# A nanobody against a helical face of a FluMu domain protein

The surface covered by this nanobody consisted of two helical stretches and their adjoining loops on the Mu-like prophage FluMu N-terminal domain-containing protein from Azospirillum. It combined aliphatic and aromatic side chains with accessible backbone, an aspartate and a lysine. All structures and effects on binding described here were predicted from computer models, not measured.

Target sequence: MAKLRLLATVKVAKETTLRPGAVIEVKDPEDEQAASLVARGFARWVKPGDEAEGEALPLDRIIAAIGKLDPANAKHFKGGKPELKALGDVLGADITADQRDQAWAALQG

Starting nanobody: QLQLVESGGGLVQAGGSMRLSCAASRNVNKYVMGWHRQAPGKQRELVAKILIGYPTYADSVKGRFTISRDNTKNTVYLQMNSLKVEDTAVYYCAATNLPTMRLYWGQGTQVTVSS

Backbone model:
Amino acid sequence: MAKLRLLATVKVAKETTLRPGAVIEVKDPEDEQAASLVARGFARWVKPGDEAEGEALPLDRIIAAIGKLDPANAKHFKGGKPELKALGDVLGADITADQRDQAWAALQG
Amino acid sequence: QLQLVESGGGLVQAGGSMRLSCAASRNVNKYVMGWHRQAPGKQRELVAKILIGYPTYADSVKGRFTISRDNTKNTVYLQMNSLKVEDTAVYYCAATNLPTMRLYWGQGTQVTVSS
């Protein structure tokens, strides 16, 4: 029960490419492919429960991405918050709801 | 509540430069500040916007226009270089508070680029 966070865009299957910030579960922590990704700097190990921290992206980059969105576009903002998919598309990386919420909180007030 | 006052517009020859200013009546540091323009017979369009220090530009002005802000003066600027006749428009300052979706507009300043 180990988790690996990608630090780069990685093709994981024929038609499946994951981007920075994606989390993969690894059954065997000694898996050779997982170890290779870490050794090459394309991924890092993440403790269970720390996935929400999202250390792959600085908060300022997420704030910058929010600024690029269109407030009138329903695919960009829903429920009064920026959408994770729209932010990921601008960033070229997956982010967590906690990362989005921290950036959003910095814009409050 | 929030008032925006544009200045710096006028007449300029093609190829010239001009700087617009927009003074806000209170702190706008967390607002998306921007410039829109409306040419005769056309719809108002985004020119540039900035959140914190991160700008976004319309394709038609990239490399020619620069948006910046001075948070100590609650002022946002648009530096316009290499001006073209098609840049002729009324330029409006806009401020958006994203959490509330509240949008504020200035009264506009005329920019006229002569050939």

Residues are numbered sequentially along each chain, not by an antibody scheme.

All three binding loops reached the target. In CDR1, Lys30 lay against target Leu107 and hydrogen-bonded to the backbone of Ala106 and Gln108. In CDR2, Lys49 bonded to the backbone of target Gly67 and Leu69, Leu51 sat among target Ile63, Ile66, Gly67 and Leu107, Ile52 met that same leucine, and Tyr54 covered target Asp60 and Ala64. In CDR3, Leu98, Pro99 and Met101 shared a patch formed by target Pro71, Phe77, Trp104 and Gln108.

## The rim beside target Lys68

The nanobody mutant Pro55Leu had far lower predicted affinity than the starting design, which remained the current lead. Pro55 had only grazed target Lys68, yet with leucine there the complex could not be modelled reliably. So light a contact does not explain the loss; the proline ring may have helped shape CDR2.

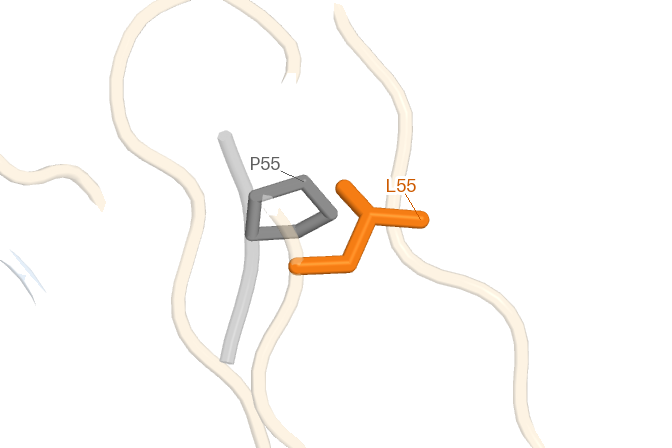
Pro55Leu is shown with the old side chain in gray and the new in orange; target residues, blue in other close-ups, are too distant to be drawn. Here and below, any dashes link polar atoms that lie close in one sampled model; a bond that most other predictions lack is treated as absent in the text.

Thr56Asp + Thr100Arg raised predicted affinity and became the current lead. Thr56 had brushed target Gly67 and Lys68, whereas Asp56 settled against Lys68. Nanobody position 100 had no lasting contact before or after. Elsewhere, Lys49 gained a hydrogen bond to the backbone of target Lys68, Ile52 reached target Ile63, and Leu98 replaced Leu51 against target Ile66. An acid beside a lysine is chemically reasonable, but the changes came together and neither could be credited alone.

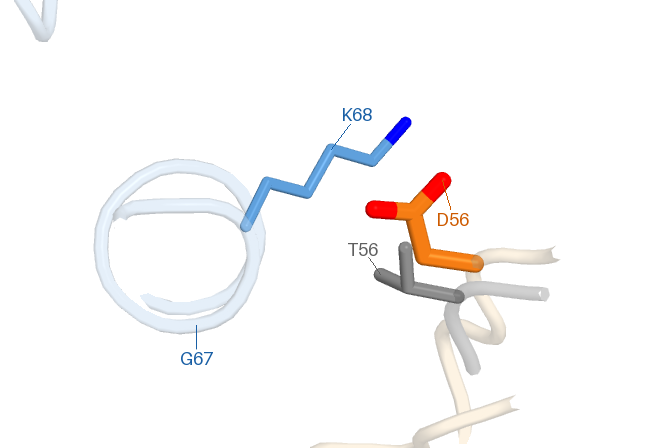
Thr56Asp is shown beside target Gly67 and Lys68.

## Across the two helices

With Pro99Ser, predicted affinity was lower, and proline was kept. Its ring had rested on target Trp104, Leu107 and Gln108, while serine offered only a hydrogen bond to Gln108. The contacts of Ile52 with target Ile63 and of Leu98 with target Ile66 also disappeared. The polar bond apparently did not repay the lost nonpolar contact and loop rigidity.

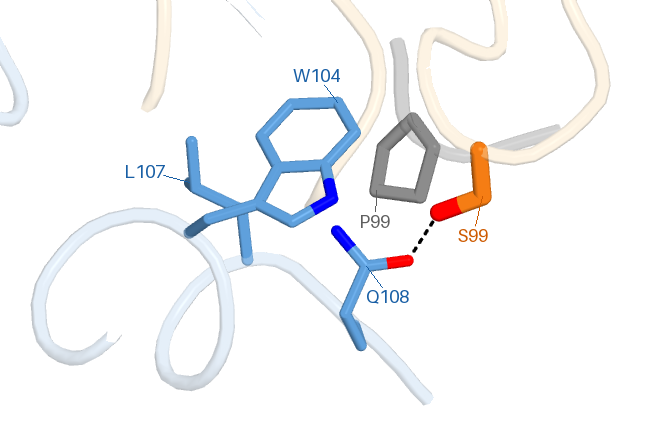
Pro99Ser is shown with target Trp104, Leu107 and Gln108.

Leu51Asp gave far lower predicted affinity than the current lead. Leu51 had spanned the helices, touching target Ile63, Gly67 and Leu107, and the mutant had no dependable binding geometry. A glycine in a helix leaves a shallow hollow that a partner's side chain can fill. Placing a carboxylate in this nonpolar one would probably strip it of water without compensation.

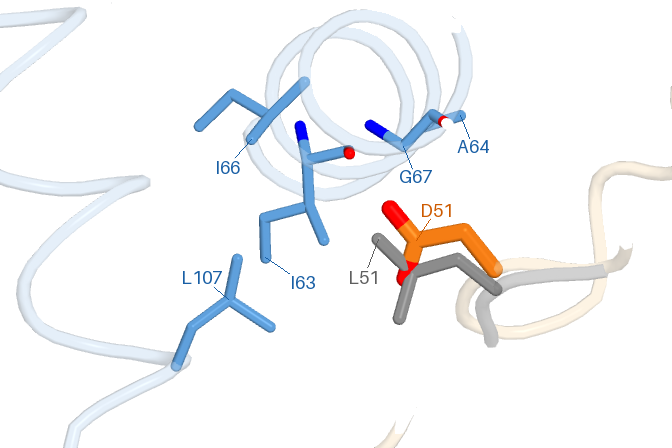
Leu51Asp is overlaid on the earlier design's pose, among target Ile63, Ala64, Ile66, Gly67 and Leu107.

Tyr54Ala gave higher predicted affinity and was carried forward alongside Asp56 and Arg100. The tyrosine's contacts with target Asp60 and Ala64 were lost, but the backbone of Ala54 hydrogen-bonded to target Lys68. The contact between Asp56 and that lysine became a salt bridge, and Ile52 reached target Ala64, although Lys49 lost its bond to target Gly67. Removing the bulky ring may have let CDR2 sit more favorably along the helix.

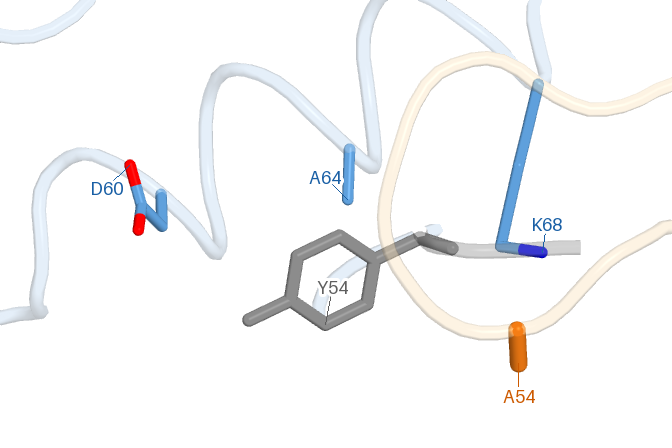
Tyr54Ala is shown with target Asp60, Ala64 and Lys68.

## Target Lys68 and the aromatic patch

Asp56Trp lowered predicted affinity sharply and was set aside. The salt bridge to target Lys68 gave way to a glancing contact. Ala54 also lost its backbone bond to that lysine and took the place of Ile52 against target Ala64. The large indole seems to have disturbed the seating of neighboring residues while adding little contact of its own.

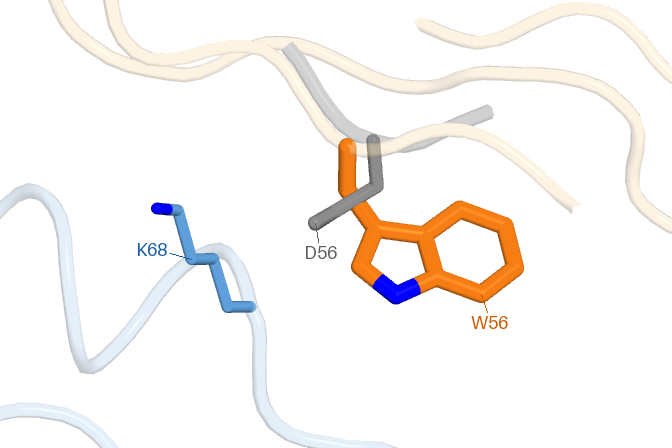
Asp56Trp is shown next to target Lys68.

For Leu98Trp, predicted affinity was far below that of the current lead. Leu98 had nestled among target Ile66, Pro71, Phe77 and Trp104, and the mutant could not be placed with confidence. Although tryptophan is compatible with aromatic neighbors, a recess that fitted leucine probably lacked room for its rigid double ring.

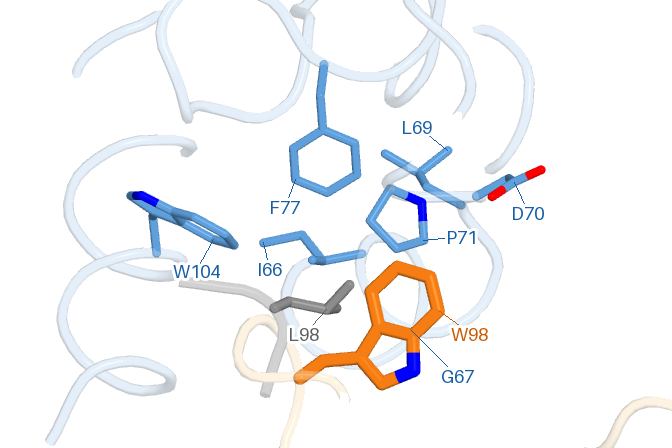
Leu98Trp is shown amid target Ile66, Pro71, Phe77, Trp104 and nearby residues.

## Along the helix from target Asp60 to Lys68

Ile52Arg + Gly53Asp reduced predicted affinity, and neither change was kept. Ile52 had contacted target Asp60, Ile63 and Ala64. Arg52 retained Ile63 and formed a salt bridge with Asp60, while position 53 made no persistent contact in either form. Ala54 and Asp56 lost their polar links to target Lys68, and Leu98 left target Ile66. Ala54 did meet target Ala64, and Lys49 regained its bond to target Gly67, but the losses apparently outweighed the gains. The share of each change remained unknown.

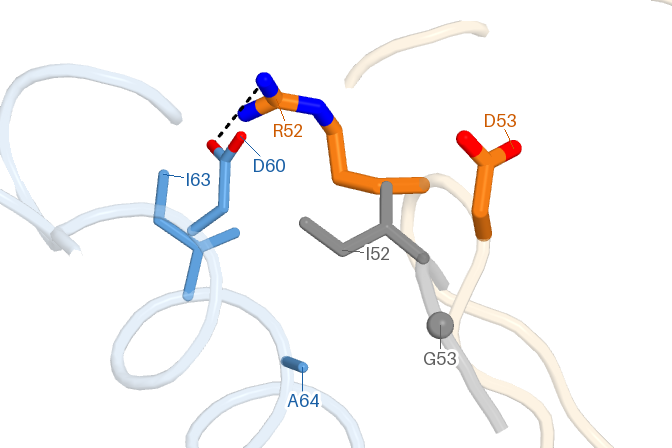
Ile52Arg + Gly53Asp is shown with target Asp60, Ile63 and Ala64.

Predicted affinity for Leu51Phe was much lower than for the current lead. No convincing arrangement replaced the fit of leucine against target Ile63, Gly67 and Leu107. Since phenylalanine is also hydrophobic, the site appeared to select for size and shape as well as nonpolar character.

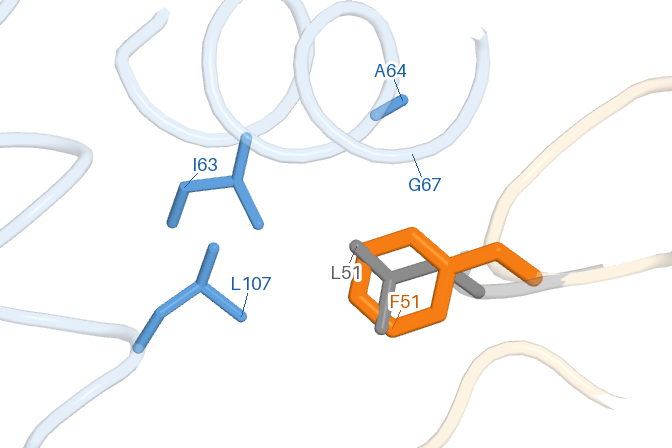
Leu51Phe is shown against target Ile63, Ala64, Gly67 and Leu107.

Lys49Leu brought a large fall in predicted affinity. Lys49 had lain along target Lys68 and hydrogen-bonded to the backbone of Lys68 and Leu69; without it, the nanobody's placement was uncertain. Backbone carbonyls at the end of a helix are good partners for a lysine's ammonium group, and leucine has no equivalent donor.

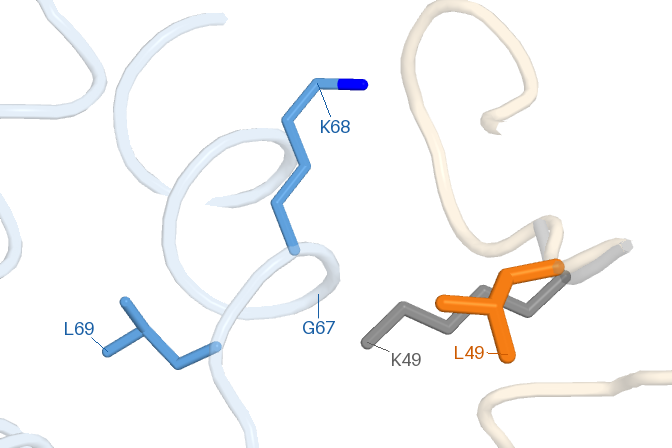
Lys49Leu is overlaid on the earlier design's pose, near target Gly67, Lys68 and Leu69.

The double mutant Lys49Thr + Ile52Lys had far lower predicted affinity, leaving the current lead in place. No trustworthy model of its complex emerged. Threonine was probably too short to reach the backbone that Lys49 had bound, and Lys52 put a charge where isoleucine had touched target Ile63 and Ala64, albeit near Asp60. Either change could have contributed.

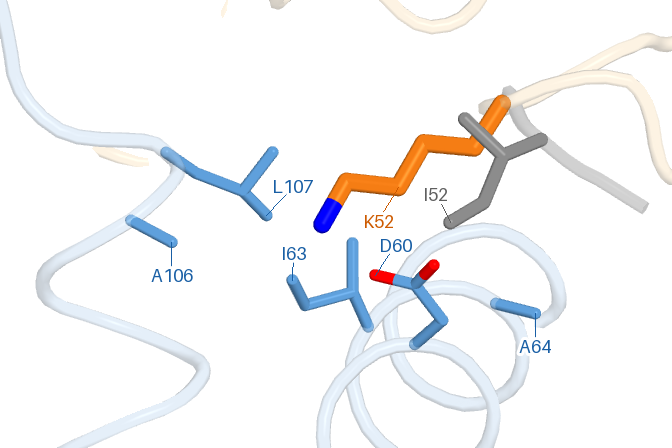
The Ile52Lys change is overlaid on the earlier design's pose, with target Asp60, Ile63, Ala64, Ala106 and Leu107.

Asp56Glu lowered predicted affinity and was not retained. Glutamate preserved the salt bridge to target Lys68 and also leaned against that residue, so the contacts do not explain the decline. One possibility is that the longer, more flexible side chain cost more to hold in place.

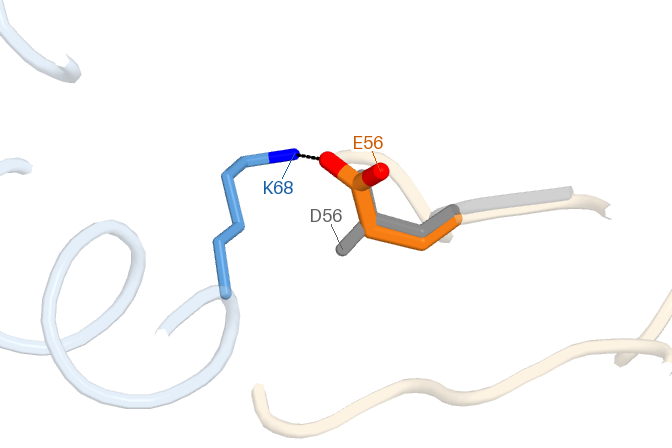
Asp56Glu is shown beside target Lys68.

## The CDR2 and CDR3 sides of the interface

With Ile52Leu + Arg100Gly, predicted affinity dropped far below that of the current lead, and the binding geometry was poorly defined. Ile52 had fitted against target Asp60, Ile63 and Ala64, while Arg100 had no stable partner on the target. Altered branching at position 52 or a CDR3 loosened by glycine could have been responsible, and this mutant alone could not distinguish them.

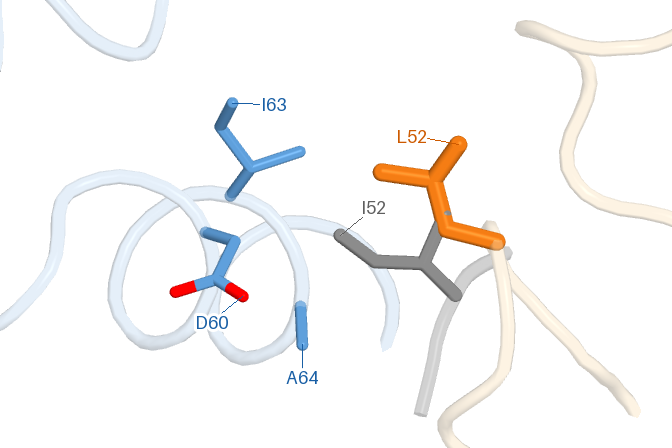
The Ile52Leu change is shown with target Asp60, Ile63 and Ala64.

Pro55Tyr + Pro99Ser yielded much lower predicted affinity, and both prolines stayed. Pro55 had skimmed target Lys68, and Pro99 had covered target Trp104, Leu107 and Gln108; the mutant's contacts could not be reliably assigned. Pro99Ser alone had cost less in an earlier lead, which suggested that losing Pro55 added to the damage.

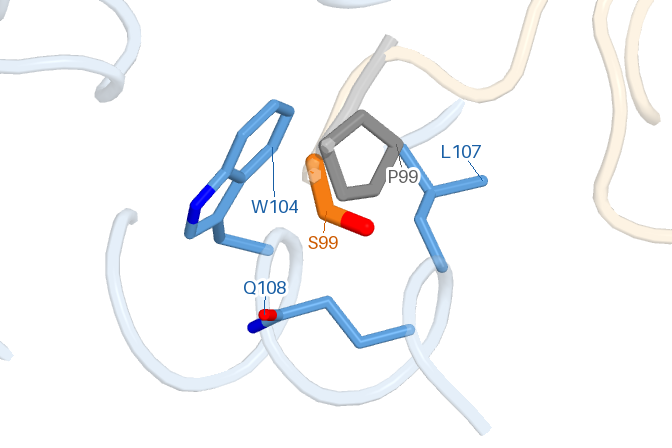
The Pro99Ser change is shown near target Trp104, Leu107 and Gln108.

## The CDR2 contact strip

Lys49Val left predicted affinity far lower than in the current lead, with no well-defined complex. Valine's short hydrocarbon side chain could not reproduce the bonds to the backbone of target Lys68 and Leu69. Together with the leucine and threonine mutants, it pointed to a need for both reach and a charged hydrogen-bond donor.

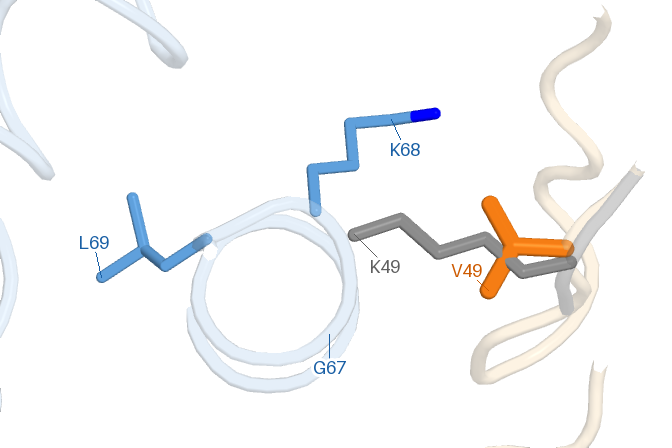
Lys49Val is overlaid on the earlier design's pose, beside target Gly67, Lys68 and Leu69.

Ile52Leu on its own gave lower predicted affinity and was not adopted. Leucine still touched target Asp60 and Ile63 but no longer Ala64. Lys49 shifted a backbone bond from target Lys68 to Gly67, and Ala54 and Asp56 lost their polar links to Lys68. Isoleucine's branching therefore seemed to help position the loop. The decline was smaller than for Ile52Leu + Arg100Gly, implying that the glycine had done additional harm in that pair.

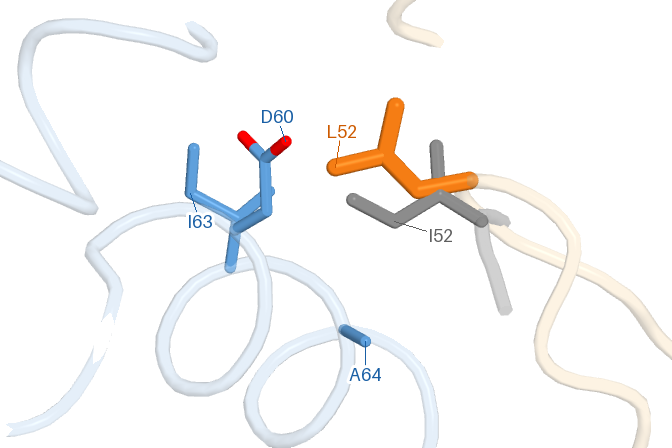
Ile52Leu is shown alongside target Asp60, Ile63 and Ala64.

For Pro55Asn, predicted affinity was far lower than for the current lead. Proline's marginal contact with target Lys68 again offered little explanation for why the mutant could not be confidently positioned. Aliphatic, aromatic and polar replacements had now all accompanied large losses, consistent with a role for proline in restraining the backbone.

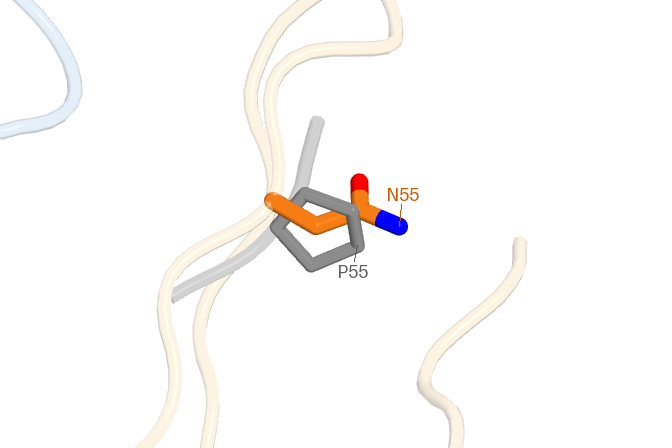
Pro55Asn is shown with no target residue near enough to be drawn.

Leu51Thr greatly lowered predicted affinity, so leucine remained. The mutant had no credible fit to the target. Shorter and partly polar, threonine probably could not fill the space that leucine had occupied between target Ile63, Gly67 and Leu107.

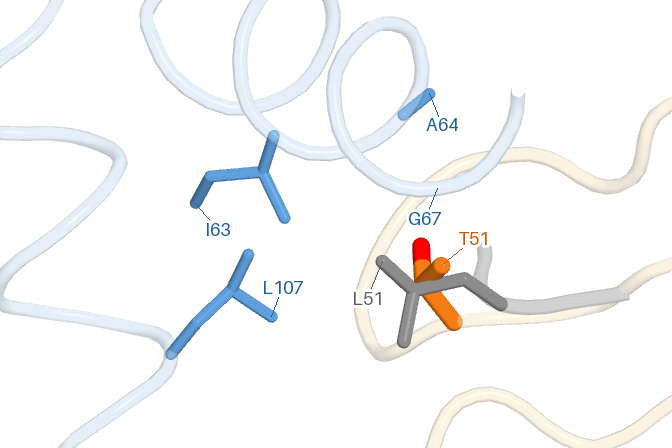
Leu51Thr is overlaid on the earlier design's pose, among target Ile63, Ala64, Gly67 and Leu107.

Asp56Thr, a return to the starting residue, raised predicted affinity and became the current lead. The salt bridge to target Lys68 was replaced by only a faint contact, so the contacts do not account for the gain. The order of threonine, aspartate, glutamate and tryptophan suggested that compactness mattered more here than charge. The result also hinted that Arg100 lay behind the earlier gain from Thr56Asp + Thr100Arg, although that pair was tested with Tyr54 still present.

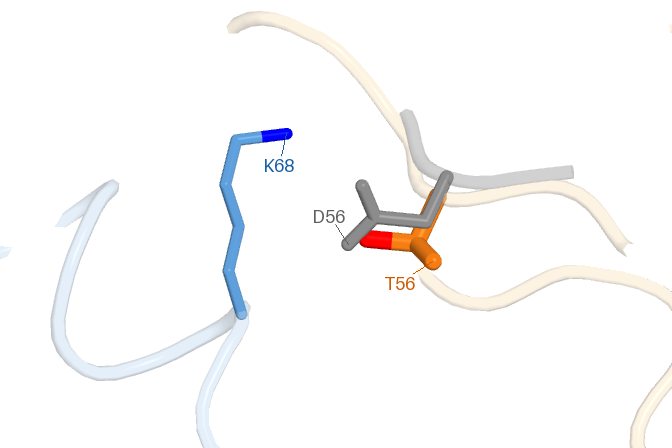
Asp56Thr is shown next to target Lys68.

## The interface as a whole

The best design differed from the start by Tyr54Ala + Thr100Arg. Its predicted affinity was far higher than that of the starting nanobody, and its interface was modelled with confidence.

Final nanobody: QLQLVESGGGLVQAGGSMRLSCAASRNVNKYVMGWHRQAPGKQRELVAKILIGAPTYADSVKGRFTISRDNTKNTVYLQMNSLKVEDTAVYYCAATNLPRMRLYWGQGTQVTVSS

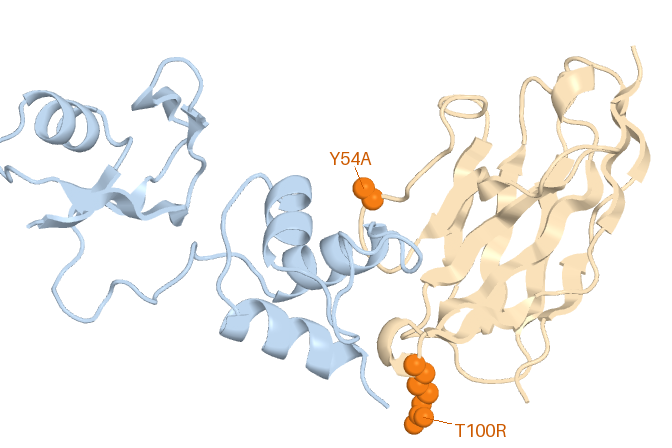
The whole final complex is shown with the target in pale blue, the nanobody in pale orange, and the side chains from Tyr54Ala and Thr100Arg as orange spheres.

The predictions favored a binder with closely fitted nonpolar side chains: Leu51 over target Gly67 and between Ile63 and Leu107, Ile52 against target Ile63 and Ala64, Leu98 in the recess by target Phe77 and Trp104, and Pro99 on that tryptophan. Polar recognition relied on the long donor side chain of Lys49 reaching the backbone of target Leu69, and on the backbone of a small Ala54 and a rigid Pro55 bonding to target Lys68. A compact threonine was preferred at position 56, and arginine at 100 appeared worth keeping despite having no steady contact. Lys30 and Met101 also touched the target but were never varied.

The changes to avoid, according to these predictions, were aromatic bulk at nanobody positions 51, 54, 56 and 98, polar residues at 51 and 99, short uncharged residues at 49, altered branching at 52 and loss of the proline at 55. Salt bridges to target Asp60 or Lys68 did not ensure higher predicted affinity, and the models favored side chains that matched the surface and appeared to preserve the shape of CDR2.